# Design review of a minibinder against phage protein Gp37/Gp68

The site on phage protein Gp37/Gp68 poses a problem of mixed chemistry. Long, flexible lysines surround a small hydrophobic patch, on a surface made of helix, strand and loop. A binder must accommodate both kinds of side chain and compensate the polar groups from which it displaces water.

Target sequence: MIVCEPLLERIDLSPYLGDWVESVTVGGESGDEARLCEYDWILDIRRQCMEADVPFRFKQTGANFKKDGKLYRIPRKLQHVQARKANINTEKRTQDQLSGTYSET

Starting binder, 88 residues: DDNIKLVKARYVTYRDKDGNLKLVKIDIWVDRKPDGSHTFWVVANEVGPSGAQDLIDIVRVDLPPSQKSAKVTVEIGPGVTEIVEVKV

The two are predicted to dock like this:
């Protein structure tokens, strides 16, 4: 399992995402002095995980969170609530079982 | 540890610049402090077809012990706001 908490910059994990990786978990920095976490960085790791067929988990936003050009100050409990509401966690890819005509990533 | 609790949730709609109907869930959270003061967070999330909720806005208001309510303006979409009453 790879843990990116606190996530403080855009990261390229692709060299490390092999079959031995059970999952990747990402989250921002909590607390009054939290450094910035950008949603775009989280989504970029999610894309990398999906390309490598590694499950992705968004644990929490951090207290200082940027999304769609807007900055948010988020209290600890809501950091977790908002991450779950985003519903961006992924599982290992399921092969097309019925027709063999499409796939998911 | 935070003592933040959800006390109210409601849905509102608006039409965006393209005429598409948007659904927004407004949640009201409270931290009821021992000194009788309250902190509220009013949170707006856009609700997508998958049930995913995308954060639009979160607004904090702090009420002293003598204050039993406040009106809070929260963004629900680009240039669109909703007035929400929080009550102790």
């Amino acid at each position: 399992m790879i843990v990116c908490e606190p996530l403080l910059e855009r990261i390229d994990l692709s060299p490390y995402l092999g079959d031995w990786v059970e999952s990747v978990t990402v989250g921002g920095e909590s607390g009054d002095e939290a450094r910035l976490c950008e949603y775009d960085w989280i989504l970029d790791i999610r894309r990398q995980c999906m390309e490598a067929d590694v499950p992705f988990r968004f644990k929490q936003t951090g207290a200082n969170f940027k999304k769609d050009g807007k900055l948010y100050r988020i209290p600890r409990k809501l950091q977790h609530v908002q991450a779950r509401k985003a519903n961006i966690n992924t599982e290992k890819r399921t092969q097309d079982q019925l027709s063999g005509t499409y796939s998911e990533t | 540890d935070d003592n933040i609790k959800l006390v109210k949730a409601r849905y509102v709609t608006y039409r965006d610049k393209d005429g598409n109907l948007k659904l927004v869930k407004i949640d009201i959270w409270v931290d009821r402090k021992p000194d009788g003061s309250h902190t509220f967070w009013v949170v707006a999330n856009e609700v997508g077809p998958s049930g995913a909720q995308d954060l639009i806005d979160i607004v904090r208001v702090d009420l002293p012990p003598s204050q039993k309510s406040a009106k809070v303006t929260v963004e629900i979409g680009p240039g669109v706001t909703e007035i929400v009453e929080v009550k102790v």

Every structure and outcome described here is predicted by computation, and none is measured.

At the start, the binder's Ile4, Trp29, Trp41 and Ile58 lie against the target's Tyr72, Pro75, Lys77, Leu78 and Val81. The binder's fourth strand makes backbone hydrogen bonds to the target. Binder Asp27 forms a salt bridge with target Lys85, and binder Asp57 and Glu75 do so with target Lys70. Each round mutates the template, meaning the best binder so far, and is judged against it.

Round 1. With tyrosine in place of Trp29 and methionine in place of Ile58, the modelled interface improves. Ile58 touches only the target's Tyr72, whereas the longer, unbranched methionine also reaches Ile74 and Leu78. Tyr29 keeps tryptophan's contact with target Leu78 but gives up Lys77 and Val81. Elsewhere, binder Asp54 gains a salt bridge to target Lys67, though it comes near the like-charged Asp68, and binder Asn45 loses a hydrogen bond to target Gln82. Better filling of the hydrophobic patch is a plausible reason, but neither mutation is tested alone. Both enter the template.

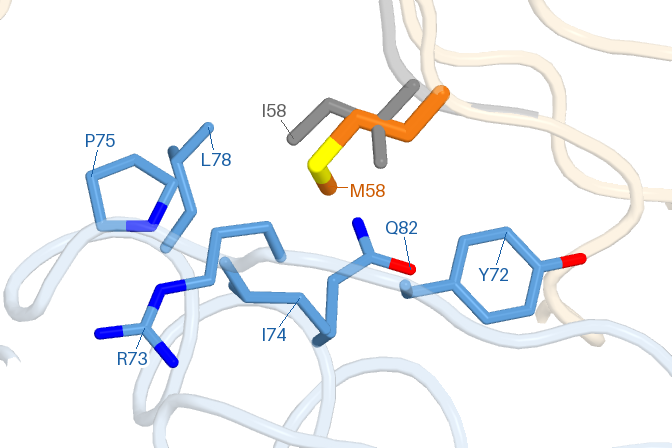
Methionine (orange) in place of Ile58 (gray), with target Tyr72, Ile74, Pro75 and Leu78 among the residues in blue. The close-ups each come from a single predicted structure, whose polar contacts are dashed; the text counts only contacts that most of the models share.

Round 2. Aspartate in place of Asn45, valine in place of Leu55 and lysine in place of Glu75 make the modelled interface deteriorate sharply. Asp45 gains bonds to the target's Gln82 and Lys85, and Val55 keeps leucine's contacts. However, Lys75 loses the salt bridge to target Lys70, and binder Gln53 loses hydrogen bonds to target Lys85 and Ala86. The charge reversal may outweigh the gains.

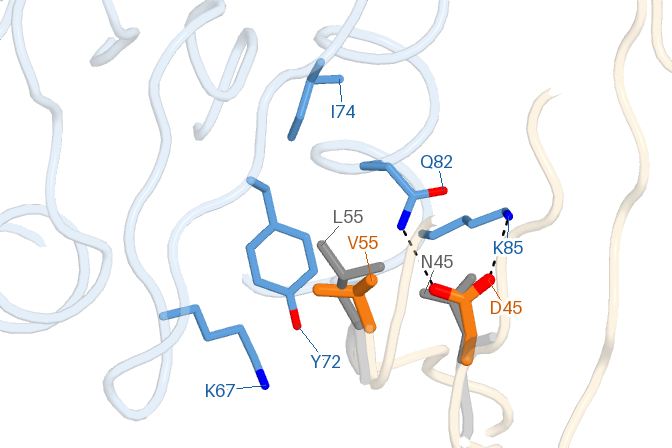
Valine in place of Leu55 and aspartate in place of Asn45, with target Lys67, Tyr72, Gln82 and Lys85.

Round 3. Tryptophan returns in place of Tyr29, with glutamine in place of Asp54, and the modelled interface deteriorates greatly. Trp29 recovers its contacts with target Lys77 and Val81. Gln54 trades the salt bridge to target Lys67 for hydrogen bonds to target Tyr39 and the Ala86 backbone, and binder Leu55 stops resting against Lys67. This suggests that holding Lys67 matters more than a larger ring, although the tryptophan could itself be a liability.

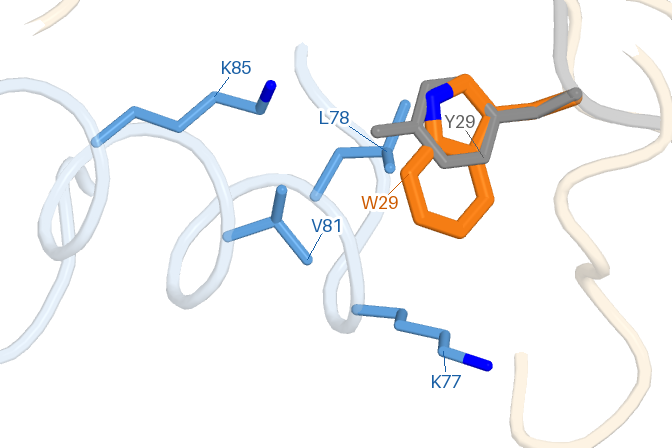
Tryptophan in place of Tyr29, with target Lys77, Leu78, Val81 and Lys85.

Round 4. The mutations are glutamate in place of Trp41, alanine in place of Asp54, methionine in place of Ile56 and glutamine in place of Met58. The modelled interface deteriorates severely, and the binder can no longer be placed reliably. In the template, Trp41 and Met58 cover the target's Tyr72, Ile74, Pro75 and Leu78. Polar replacements probably suit that patch poorly, and alanine cannot form the salt bridge to target Lys67.

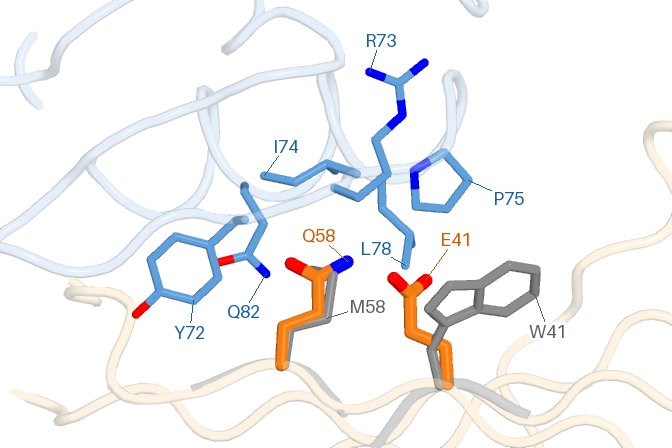
Glutamine in place of Met58 and glutamate in place of Trp41, laid onto the template's pose beside target Tyr72, Ile74, Pro75 and Leu78.

Round 5. With glutamate in place of Asn45 and lysine in place of Glu75, the modelled interface deteriorates steeply. Glu45 bonds to the target's Gln82 and Lys85, but target Lys70 loses both its salt bridge and its hydrogen bond to the backbone of binder Ile56. As in round 2, the charge reversal is the natural suspect. Both rounds also put an acid at binder position 45, so the two effects cannot be separated.

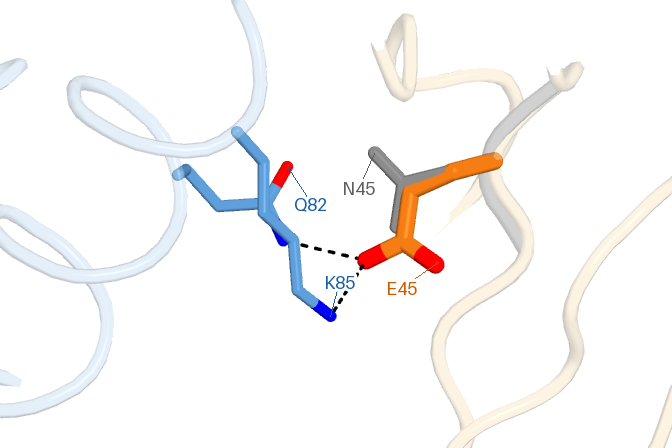
Glutamate in place of Asn45, with target Gln82 and Lys85.

Round 6. Aspartate in place of Tyr29, methionine in place of Val43 and glutamate in place of Leu55 cause a large deterioration of the modelled interface. No dependable pose emerges. The template's Tyr29 lies on target Leu78 and its Leu55 on target Lys67 and Tyr72, while its Val43 only grazes the site. Burying carboxylates against nonpolar surface is probably costly, even with lysines nearby.

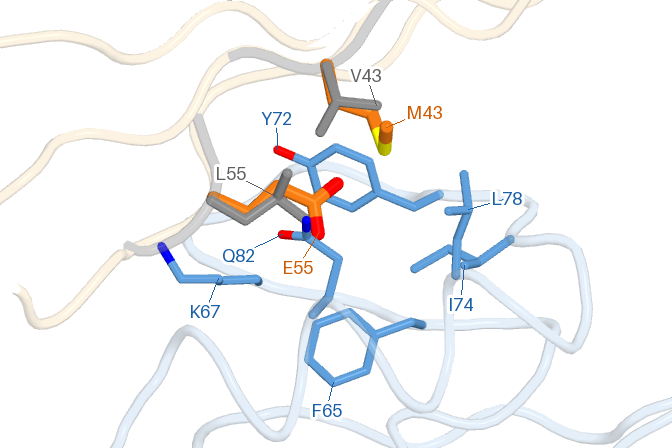
Glutamate in place of Leu55 and methionine in place of Val43, overlaid on the template's pose with target Lys67, Tyr72, Leu78 and Gln82.

Round 7. Given isoleucine in place of Asp54 and leucine in place of Asp57, the modelled interface deteriorates. The aspartates' salt bridges to target Lys67 and Lys70 disappear, as does the one from binder Glu75. The hydrophobic replacements hardly reach the target, so they appear to offer little in exchange.

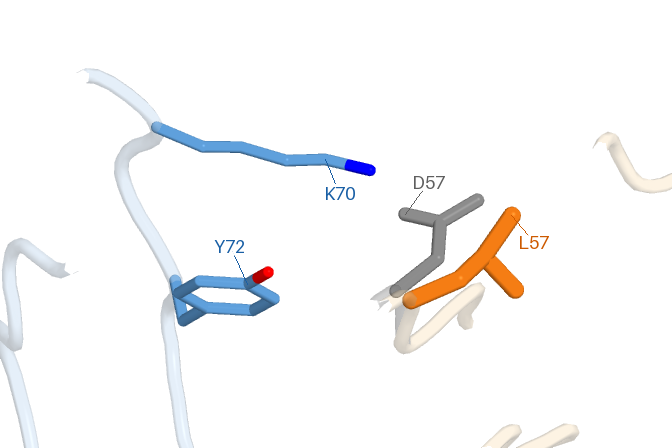
Leucine in place of Asp57, with target Lys70 and Tyr72.

Round 8. The mutations are leucine in place of Lys25, glutamate in place of Asp27, glutamate in place of Gln53 and arginine in place of Ser69. The modelled interface improves. Three of them surround the target's Lys85: Leu25 removes a neighbouring positive charge, Glu27 preserves a salt bridge, and Glu53 adds another. Glu53 also keeps the backbone hydrogen bond to Lys85, though not the one to target Ala86. Binder position 69 has no stable contact before or after. Better charge matching around Lys85 is the likely explanation, and all four mutations join the template.

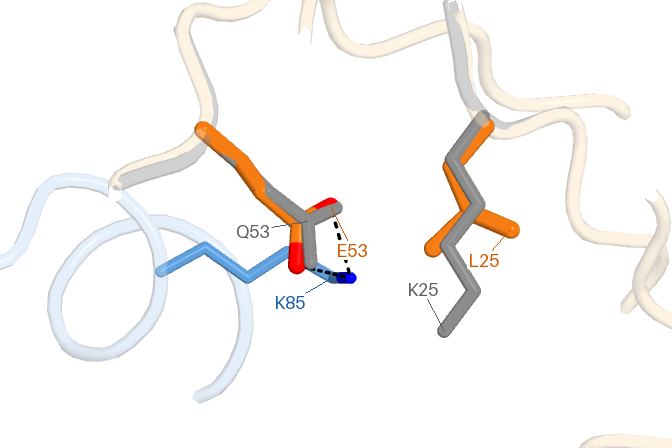
Glutamate in place of Gln53 and leucine in place of Lys25, with target Lys85.

Round 9. With tyrosine in place of Leu25 and arginine in place of Glu53, the modelled interface deteriorates greatly. Arg53 keeps the backbone bond and packing with target Lys85, but puts a positive charge where the salt bridge was. Tyr25 finds no lasting contact, where leucine had only a marginal one. The reversed charge seems the main cost.

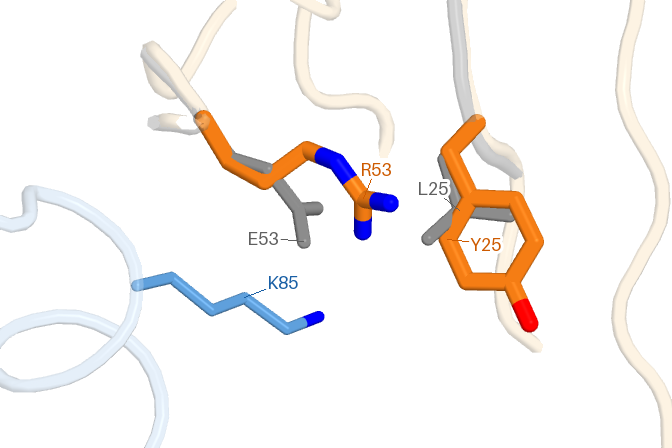
Arginine in place of Glu53 and tyrosine in place of Leu25, with target Lys85.

Round 10. This round puts asparagine in place of Lys5, valine in place of Asn45, histidine in place of Glu53 and valine in place of Leu55. The modelled interface deteriorates sharply, leaving the pose uncertain. Binder Lys5 and Asn45 are peripheral in the template, so suspicion falls on the loss of Glu53's salt bridge to target Lys85, and perhaps on the shorter side chain facing target Tyr72.

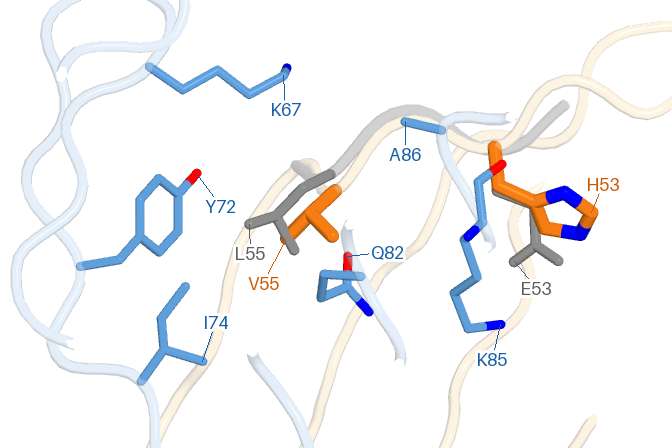
Valine in place of Leu55 and histidine in place of Glu53, laid onto the template's pose with target Lys67, Tyr72, Lys85 and Ala86.

Round 11. Glycine in place of Ala52, lysine in place of Glu53 and phenylalanine in place of Leu55 make the modelled interface deteriorate heavily. Phe55 adds packing against the target's Phe65 and Ile74, and Gly52 stays as marginal as alanine. Lys53, like arginine earlier, keeps the backbone bond but forfeits the salt bridge to target Lys85. Extra packing apparently cannot offset that reversal, and glycine may also loosen the strand.

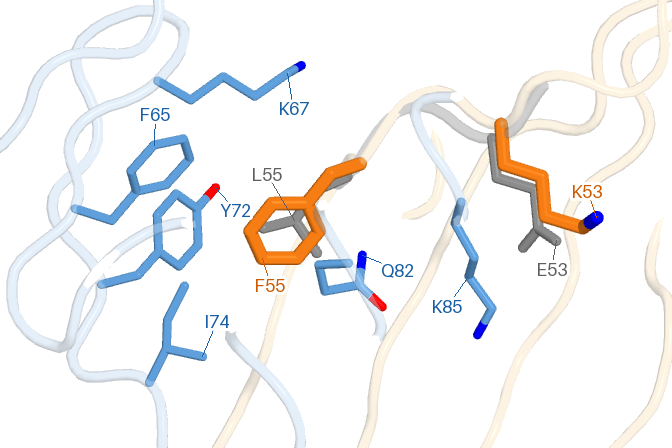
Phenylalanine in place of Leu55 and lysine in place of Glu53, with target Phe65, Lys67, Tyr72, Ile74 and Lys85.

Round 12. The binder takes tryptophan in place of Asp1, tyrosine in place of Glu27, leucine in place of Trp41 and aspartate in place of Ala52. The modelled interface deteriorates severely, with no trustworthy placement. Binder positions 1 and 52 only skim the target in the template. The likelier costs are losing Glu27's charge beside target Lys85 and Trp41's broad ring over target Pro75 and Leu78.

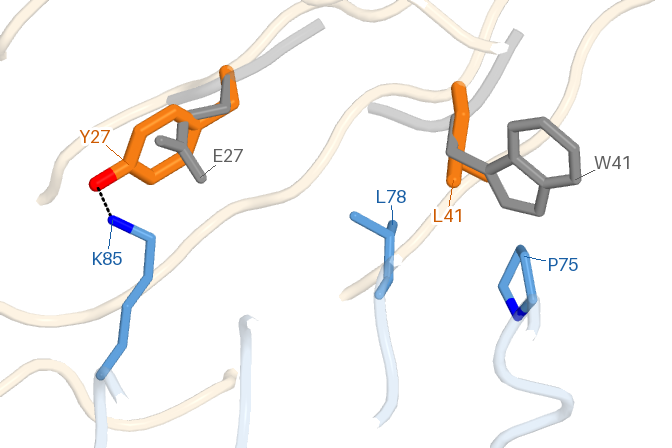
Leucine in place of Trp41 and tyrosine in place of Glu27, superimposed on the template's pose with target Pro75, Leu78 and Lys85.

Round 13. With glycine in place of Leu25, lysine in place of Glu27, isoleucine in place of Val43 and glycine in place of Glu53, the modelled interface deteriorates drastically. The pose is too uncertain to read new contacts. Both acids that pair with target Lys85 are gone, and two glycines could destabilize the binder's sheet. Either effect might account for the result.

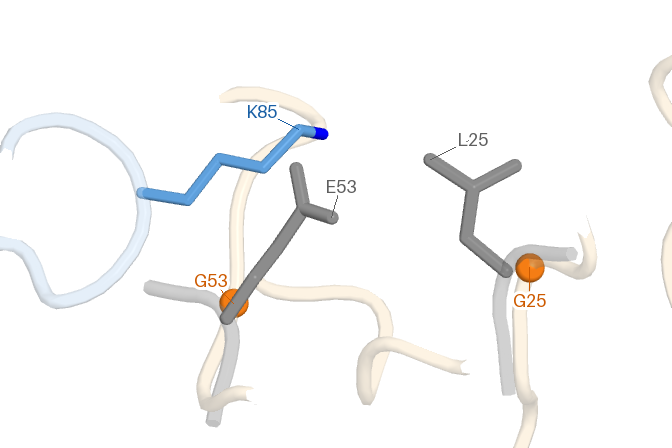
Glycines in place of Glu53 and Leu25, laid onto the template's pose beside target Lys85.

Round 14. With leucine in place of Val12, lysine in place of Leu23 and isoleucine in place of Thr39, the modelled interface improves. These positions lie on the binder's first three strands, and none holds a stable contact with the target before or after. The contacts therefore do not explain the gain. All three mutations pass into the template.

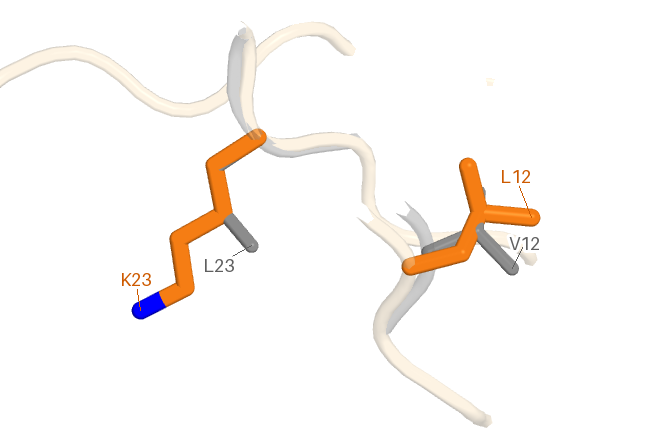
Leucine in place of Val12 and lysine in place of Leu23, with no target residue near enough to draw.

Round 15. The mutations are proline in place of Asp2, lysine in place of Ala52, glutamate in place of Leu55 and aspartate in place of Glu75. The modelled interface deteriorates greatly, and no reliable pose remains. As in round 6, a carboxylate replaces the leucine lying on target Tyr72, a probable mismatch. The shorter Asp75 may also struggle to reach target Lys70.

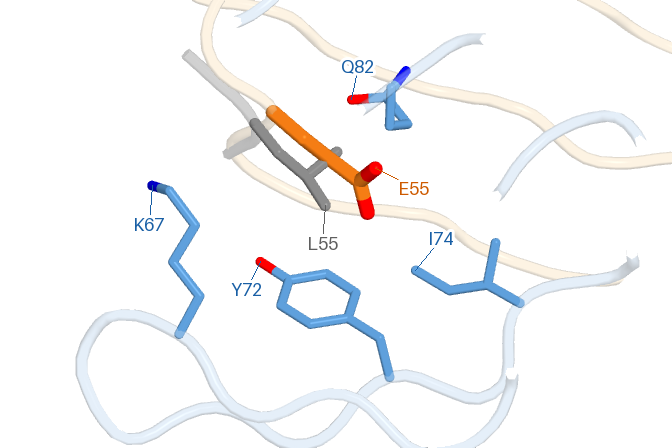
Glutamate in place of Leu55, overlaid on the template's pose with target Lys67, Tyr72, Ile74 and Gln82.

Round 16. Phenylalanine in place of Glu27 and asparagine in place of Asp57 bring a large deterioration of the modelled interface. Phe27 lies against target Lys85 and Asn57 hydrogen-bonds to target Lys70, but each replaces a salt bridge. Lys70 also loses its bonds to binder Ile56 and Glu75. Neutral contacts seem to be poor substitutes for charge pairing here.

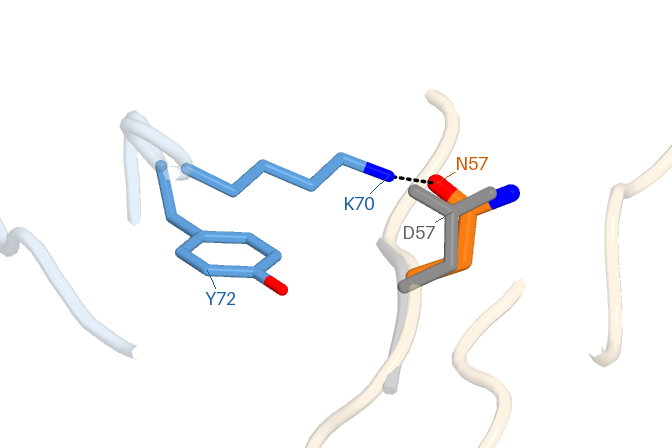
Asparagine in place of Asp57, with target Lys70 and Tyr72.

Round 17. With alanine in place of Tyr29 and phenylalanine in place of Ala52, the modelled interface deteriorates. Ala29 scarcely reaches the target's Leu78, which tyrosine covers. Phe52, despite its size, still only brushes target Lys85, Ala86 and Asn87. The lost packing probably goes uncompensated.

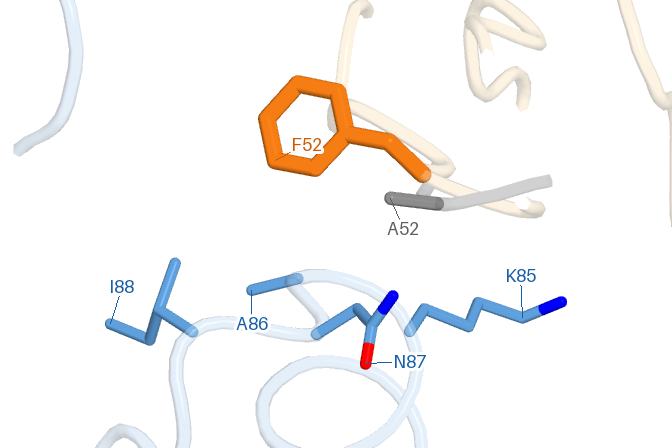
Phenylalanine in place of Ala52, with target Lys85, Ala86, Asn87 and Ile88.

The best design is the template from round 14, which also carries the mutations of rounds 1 and 8. It is a large predicted improvement on the start, and its interface is modelled with confidence.

Final binder: DDNIKLVKARYLTYRDKDGNLKKVLIEIYVDRKPDGSHIFWVVANEVGPSGAEDLIDMVRVDLPPSQKRAKVTVEIGPGVTEIVEVKV

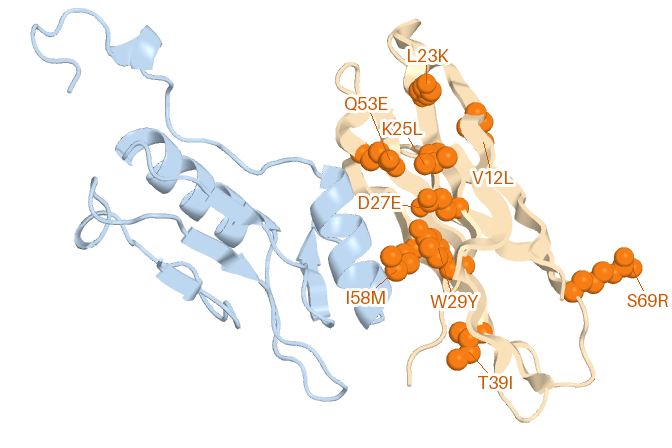
The whole final complex, with the target pale blue, the binder pale orange and the side chains that differ from the start as orange spheres.

The predictions favor a binder with a hydrophobic centre and acids positioned around it. In the centre, binder Tyr29 and Trp41 supply rings for target Leu78, with Trp41 also covering Pro75. Binder Leu55 and Met58 supply nonpolar chains for target Tyr72, with Met58 extending to Ile74 and Leu78. Binder Ile4 lies on target Pro75 and Lys77, and the backbone at binder positions 53, 55 and 56 anchors the fourth strand. Around these, binder Glu27 and Glu53 pair with target Lys85, binder Asp54 with target Lys67, and binder Asp57 and Glu75 with target Lys70.

The predictions disfavor positive charge at binder positions 27, 53 and 75, and perhaps 25. They also disfavor neutralizing the paired acids, putting acids at 29, 41 or 55, and shrinking the rings at 29 and 41. Every round changes several residues together, so each of these preferences is an inference from combined mutations.